User: What are the target and the starting design, and how do they sit together?

Model: The target is a DUF4157 domain-containing protein from Acidimicrobiia: MSTLPRRRRLTDDERESFTHINPLLMDRVRLIRTNLLPPAAHGMTLGPWVLLRGDRIGQERTELIAHELVHVQQFVTMGSRRFVATYVAEYLRNLFKMRSHRAAYLAISLEEEARRLASEWRAAERHKAHETG

The starting design is a 94-residue minibinder: SKISSLFSKYLRMKSRITRLLVEEIEEILEEEDEEDAEELLEDLEGGVGVAPSPPFDDDDDGGGDDEDIIMMLYFLAWFAAVADAVAAVVRRRA

This is the structural model for those sequences.
């Protein structure tokens, strides 16, 4: 009888939890279930849409969601032209220097920021849970 | 040639991804109310912010230059396909 939703908004708990994200963005965000993702990707940001592999949409307050929300915020802050130009230019430069797709991707400054902020958020969540238990 | 073959594969992949993305975006918009769909479309029209999240625990260096070139083309094909799909959806709803 369990069904996963095709899409959902951020829950109230998620809005309160994701303190690393400007709250004015929360209403615009949609989490969307899809299997149409780049290879090896577990999620993807497309404007205000956070696309998630099928089993991920039912999981709340995940580090993956925290990561993708940083990309939503980066997109809004920088504008789409600057975001895409920075992202692609760094990827190509890194690819030339490192000769590895994965290394080039991971070294993109926008990806490093998203990983760092999501990790810091997750660490804060674990600490908060410990304090309340 | 190897380059011509790779480019042909890139174009086929881009075309397929574009068609699938158009279908996916249209289904998503159909399930929203009109006001929310219009707002989402306006955000997408502003440009494409694509940021995939790969798995964490893959330490393997991607092998030789040919594999990296293919992954580069695929990664860039995805960016191009998203842009094409968004433009197509916007045009169809104009």
């Amino acid at each position: 009888m369990s069904t996963l939703p095709r899409r959902r908004r951020l829950t109230d708990d998620e809005r309160e939890s994701f303190t690393h994200i400007n709250p004015l963005l929360m209403d615009r965000v949609r989490l969307i279930r899809t299997n149409l993702l780049p290879p090896a990707a577990h999620g993807m940001t497309l404007g205000p849409w956070v696309l998630l592999r099928g089993d991920r949409i039912g999981q709340e307050r995940t580090e993956l969601i925290a990561h993708e929300l940083v990309h939503v915020q980066q997109f809004v802050t920088m504008g789409s032209r600057r975001f895409v130009a920075t992202y692609v230019a760094e990827y190509l430069r890194n690819l030339f220097k490192m000769r590895s797709h994965r290394a080039a991707y991971l070294a993109i400054s926008l990806e490093e920021e998203a990983r760092r902020l999501a990790s810091e958020w997750r660490a804060a969540e674990r600490h908060k849970a410990h304090e309340t238990g | 040639s190897k380059i011509s073959s790779l480019f042909s594969k890139y174009l086929r992949m881009k075309s397929r991804i574009t068609r699938l993305l158009v279908e996916e975006i249209e289904e998503i918009l159909e399930e929203e109310d009109e006001e929310d769909a219009e707002e989402l479309l306006e955000d997408l029209e502003g440009g494409v912010g694509v940021a995939p999240s790969p798995p964490f625990d893959d330490d393997d260096d991607g092998g030789g230059d040919d594999e990296d070139i293919i992954m580069m083309l695929y990664f860039l094909a995805w960016f191009a396909a998203v842009a094409d799909a968004v433009a197509a959806v916007v045009r169809r709803r104009a």

All structures and outcomes here are computed predictions, with no binding measurements behind them.

The binder's first two helices cover target Leu36 and Trp49 and form salt bridges with nearby arginines. A short binder strand pairs with the target backbone at Gly43, then leads into an acidic loop. The third helix lays aromatic side chains against target Pro38, Tyr87 and Tyr91.

User: In the first trial, how does the binder mutation W78Y alter the interaction?

Model: The predicted interaction is essentially unaltered. Like tryptophan, tyrosine in the third helix packs against target Leu37, Pro38 and Met44, while a hydrogen bond to the Leu36 backbone replaces packing there. Either ring seems to serve, and Trp78 stays.

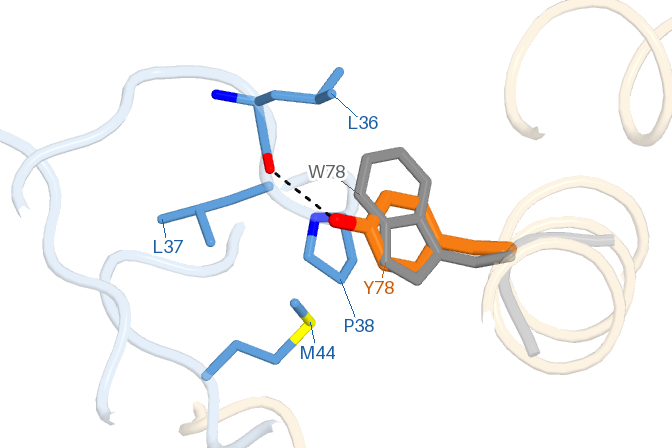
W78Y beside target Leu36, Leu37, Pro38 and Met44, with the old side chain gray, the new one orange and target residues blue. These views use one predicted model apiece and draw its polar contacts as dashes; only those that persist from model to model count as bonds in the text.

User: Would E24D be a stronger or weaker candidate?

Model: Neither; it is predicted to be equivalent. The shorter acid in the first helix keeps the salt bridge to target Arg6 but loses the hydrogen bond to Thr34, which apparently matters little. Glu24 stays.

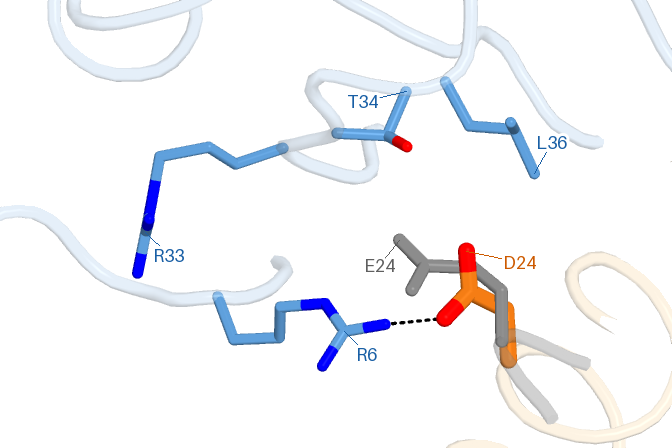
E24D with target Arg6, Arg33, Thr34 and Leu36.

User: Where does E27V stand relative to the running best?

Model: Level with it in the predictions, so it is not kept. Valine removes this first-helix salt bridge to target Arg6. Binder Glu39 gains one with target Arg28, which may compensate.

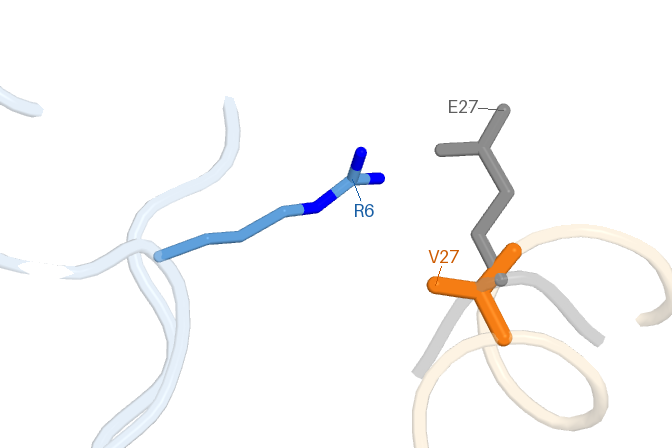
E27V with target Arg6.

User: What does D58P do to the interaction?

Model: The modelled interaction is much the same. Asp58 in the loop only grazes target Arg102, and proline makes no lasting contact, so little is at stake in this pose. Asp58 remains.

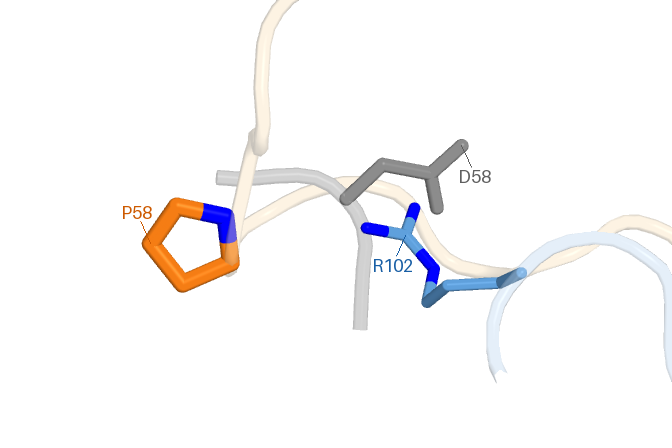
D58P with target Arg102.

User: Would P54L make a stronger or weaker candidate?

Model: Stronger, by prediction, and it becomes the running best. Just past the binder's strand, proline packs against target Tyr105. Leucine keeps that, reaches Ala41 and adds a backbone hydrogen bond to Tyr105. Its longer side chain and freer backbone may fit better. Binder Gly49 also pairs with target Gly47.

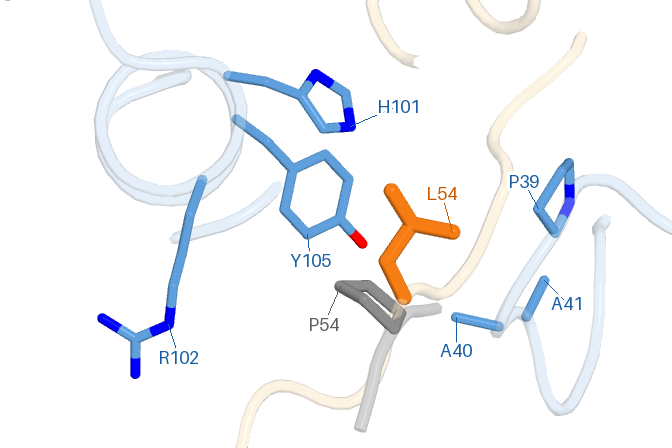
P54L with target Pro39, Ala40, Ala41 and Tyr105.

User: Where does L44F stand against the running best?

Model: Ahead in the predictions, so it is carried forward. Leu44 in the second helix touches target Trp49, yet phenylalanine has no consistent partner, so its own contacts don't explain the gain. The effect may be indirect: binder Glu32 and Asp36 gain salt bridges to target Arg30.

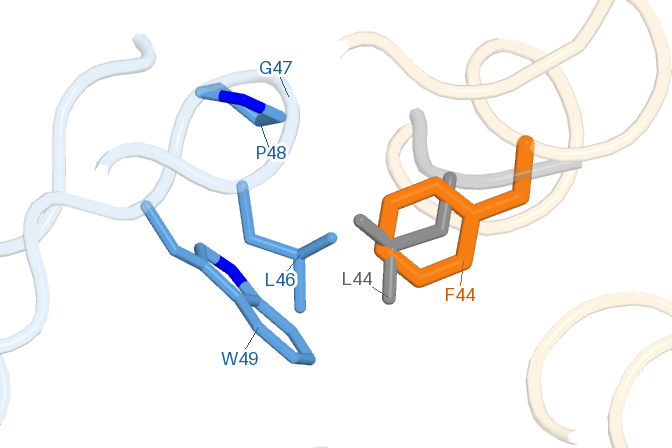
L44F with target Leu46, Gly47, Pro48 and Trp49.

User: How does M71R change the interaction?

Model: It leaves the computed interaction about the same. Methionine in the third helix rests on target Pro39 and His101, while arginine keeps only His101. Its long aliphatic stem may partly stand in for methionine. Met71 stays.

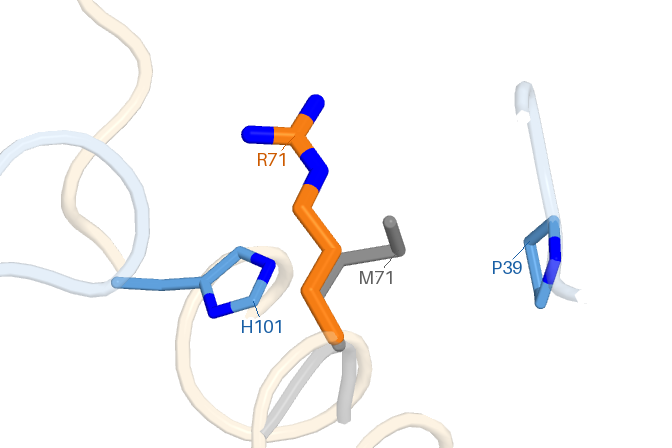
M71R with target Pro39 and His101.

User: Is D59Q a stronger or weaker candidate?

Model: Neither, according to the predictions. This loop position has no stable target contact with either residue, so its charge seems unimportant. The mutation is dropped.

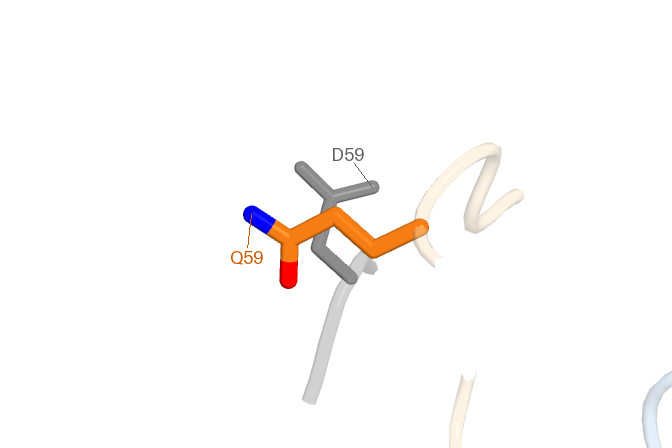
D59Q, with the old binder laid onto the new pose and no target residue close enough to draw.

User: How does A51V compare with the running best?

Model: It is predicted to fall far behind and is discarded. Ala51 in the strand pairs with the backbone of target Thr45 and nestles against His71 and Phe83. Valine keeps Phe83 and touches Tyr87, but loses Thr45 and His71. Its branched side chain probably pushes the strand out of place.

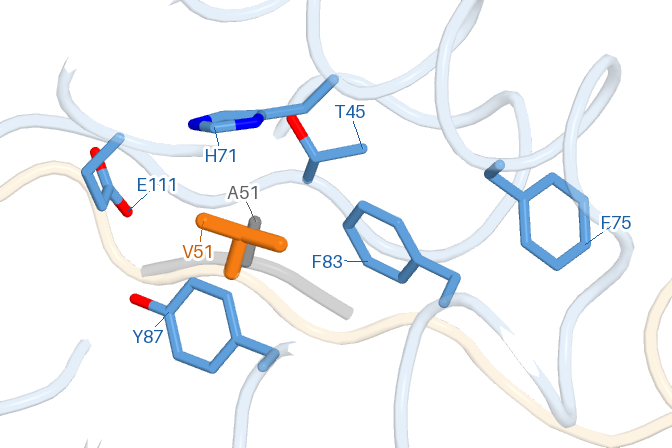
A51V with target Thr45, His71, Phe83 and Tyr87.

User: What effect does F56Y have on the interaction?

Model: Hardly any is predicted. In the loop, tyrosine keeps the backbone hydrogen bond to target Arg102 but gives up phenylalanine's packing on Leu106 and Arg115, which appears dispensable. Phe56 remains.

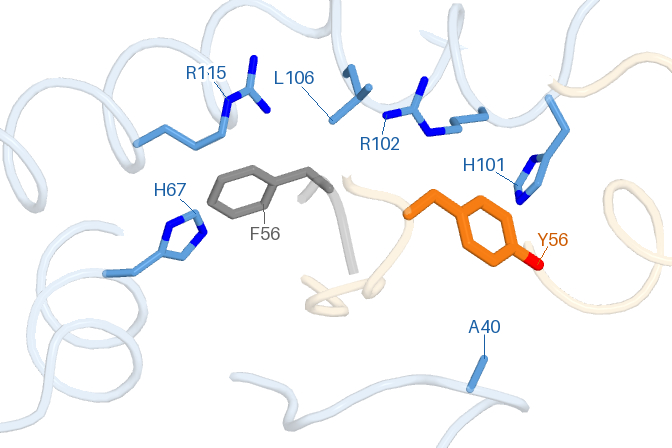
F56Y with target Arg102, Leu106 and Arg115.

User: Would A51S be stronger or weaker?

Model: Much weaker, by prediction, so Ala51 stays. Serine preserves the pairing with target Thr45 and hydrogen bonds to His71 and Glu111, but loses Phe83. Those bonds may not repay the cost of burying a hydroxyl. Together with valine, this suggests a site that needs something both small and nonpolar.

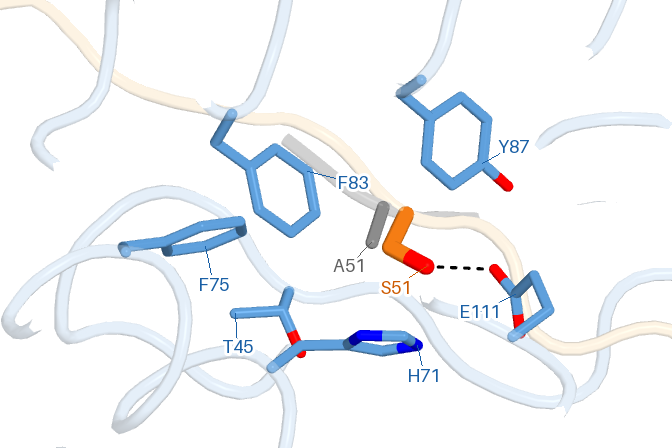
A51S with target Thr45, His71, Phe83 and Glu111.

User: Where does D58L stand relative to the running best?

Model: Behind it in the predictions, and it is not kept. Asp58 now makes a backbone hydrogen bond to target Arg102, which leucine scarcely reaches. Proline was tolerated in an earlier design, so the acid itself may not be essential; leucine may simply suit this loop poorly.

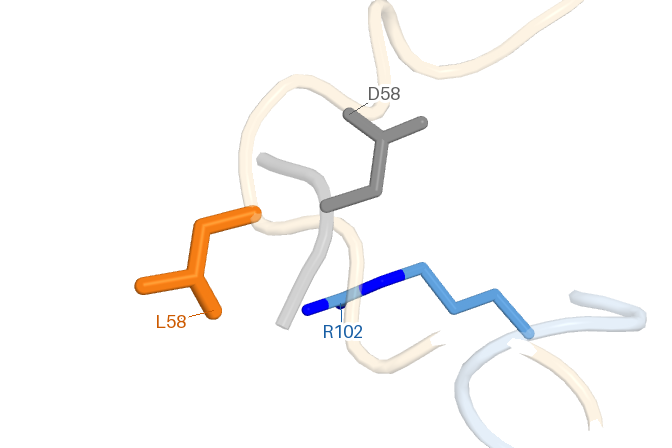
D58L with target Arg102.

User: How does Y74F alter the interaction?

Model: The predicted interaction holds steady. Both rings pack from the third helix onto target Pro39, so the hydroxyl seems to add little. Tyr74 stays.

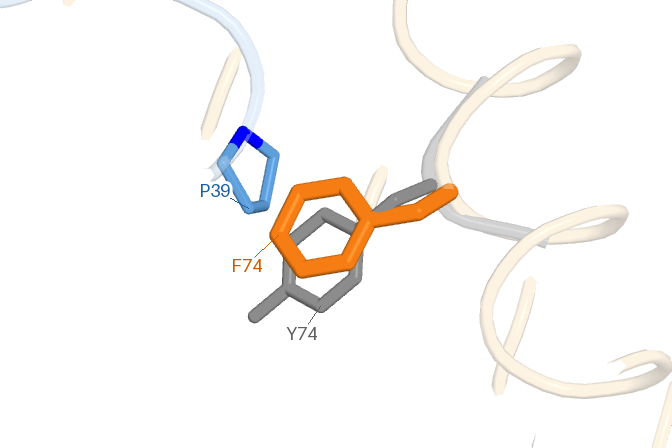
Y74F with target Pro39.

User: Would L20Y be a stronger or weaker candidate?

Model: Far weaker in the predictions, so Leu20 stays. Both residues contact target Leu36 from the first helix, which leaves the drop unexplained locally. The larger ring may shift the fit, since binder Pro52 loses target Pro38 and binder Leu40 loses target Pro48.

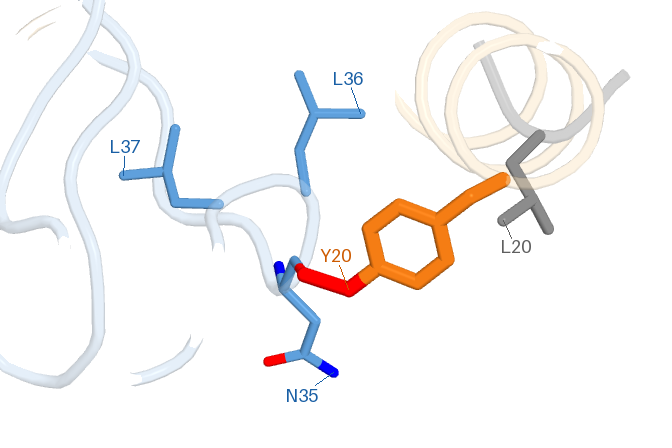
L20Y with target Asn35, Leu36 and Leu37.

User: How does D61N compare with the running best?

Model: They are predicted to be level. Neither side chain holds on to the target from this loop position, consistent with its charge mattering little. Asp61 remains.

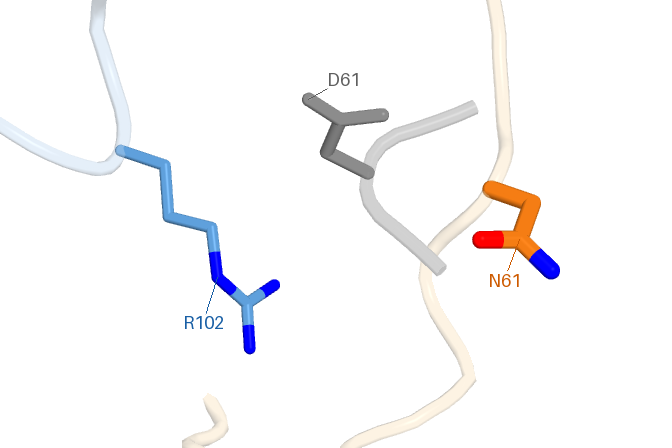
D61N with target Arg102.

User: What does L76Q do to the interaction?

Model: The predicted interaction is greatly diminished, and the mutation is rejected. Leu76 in the third helix packs against target Tyr91 and Leu92. With glutamine, the binder cannot be placed reliably, so its new contacts are unknown. A polar amide probably suits this hydrophobic patch badly.

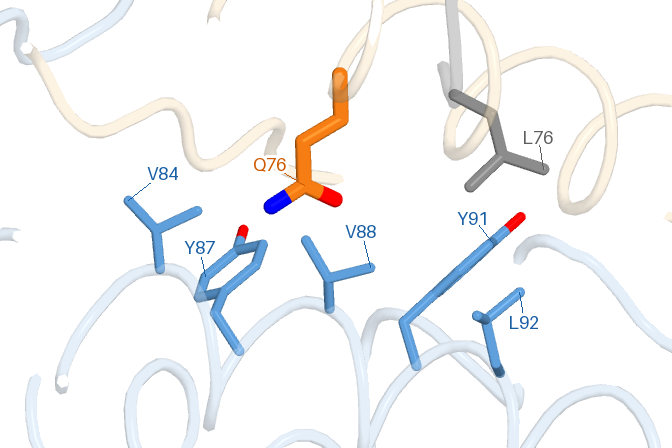
L76Q laid onto the earlier design's pose, with target Val88, Tyr91 and Leu92.

User: Is P52I a stronger or weaker candidate?

Model: Stronger, as modelled, and it becomes the running best. Isoleucine keeps proline's contact with target Pro38 and its backbone hydrogen bond to Tyr105. It adds packing on Met44 and trades packing on Tyr87 for a backbone hydrogen bond. Isoleucine favors strands and has the backbone NH that proline lacks, both plausible advantages here.

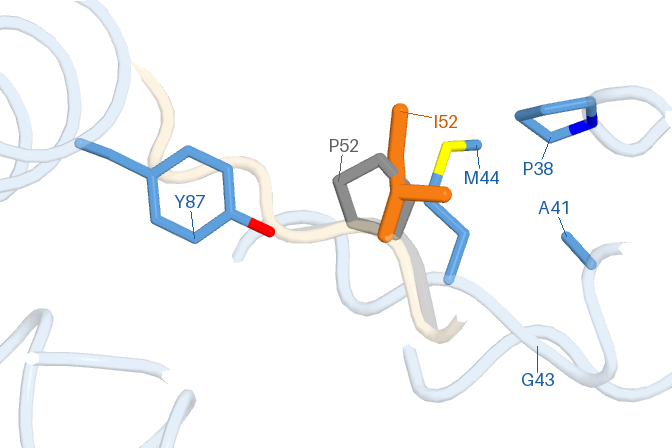
P52I with target Pro38, Met44 and Tyr87.

User: Where does E24F stand against the running best?

Model: Ahead, by prediction, and it is carried forward. Glutamate makes a salt bridge with target Arg6, hydrogen bonds to Thr34 and touches Leu36. Phenylalanine instead packs against Ile32, Thr34, Leu36 and Leu51. Since aspartate changed little, covering this largely hydrophobic patch seems worth more than either acid's polar contacts.

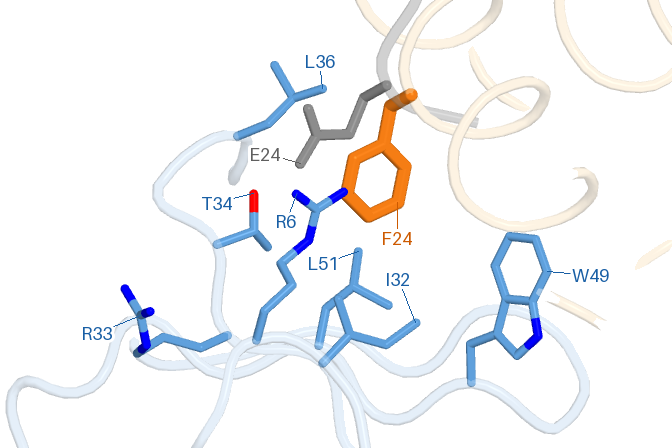
E24F with target Arg6, Ile32, Thr34, Leu36 and Leu51.

User: How does D36E alter the interaction?

Model: It leaves the predicted interaction essentially unchanged. Either acid bridges from the second helix to target Arg30, whose flexible side chain can probably accommodate both lengths. Asp36 stays.

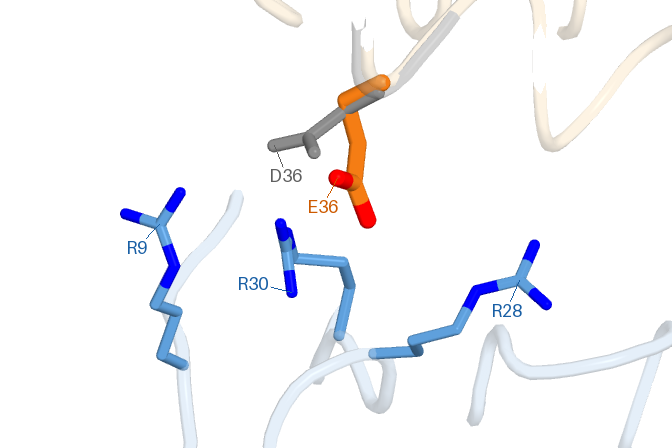
D36E with target Arg9, Arg28 and Arg30.

User: Which design is best overall?

Model: The one carrying E24F+L44F+P52I+L54's parent mutation P54L, that is, E24F+L44F+P52I+P54L, which is predicted to be far better than the start and has a confidently modelled interface: SKISSLFSKYLRMKSRITRLLVEFIEEILEEEDEEDAEELLEDFEGGVGVAISLPFDDDDDGGGDDEDIIMMLYFLAWFAAVADAVAAVVRRRA

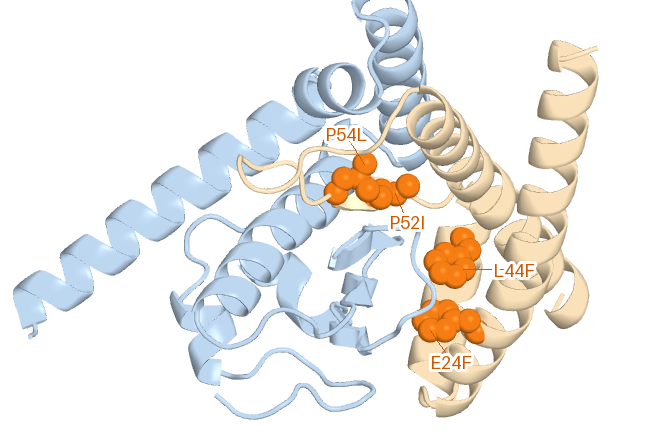
The final complex, with the target pale blue, the binder pale orange and side chains that differ from the start as orange spheres.

User: What does this target want from a binder?

Model: The predictions favor a closely paired strand flanked by hydrophobic packing. In the binder's strand, small, nonpolar Ala51 fits against target His71 and Phe83. Ile52 and Leu54 do better than prolines, combining packing with backbone hydrogen bonds to target Tyr87 and Tyr105.

In the binder's first helix, the predictions favor phenylalanine at 24, over target Ile32, Leu36 and Leu51, and leucine at 20. Phe44 in the second helix also helps, for unclear reasons, and ends up against target Leu46. The third helix needs a hydrophobic residue such as Leu76 facing target Tyr91 and Leu92, while positions 74 and 78 each accept an alternative aromatic ring.

Binder acids complement the target's arginines, but adjusting their length or removing loop charges brings no predicted gain. The predictions argue against branching or polarity at binder position 51, a polar amide at 76, tyrosine at 20 and, less sharply, leucine at 58.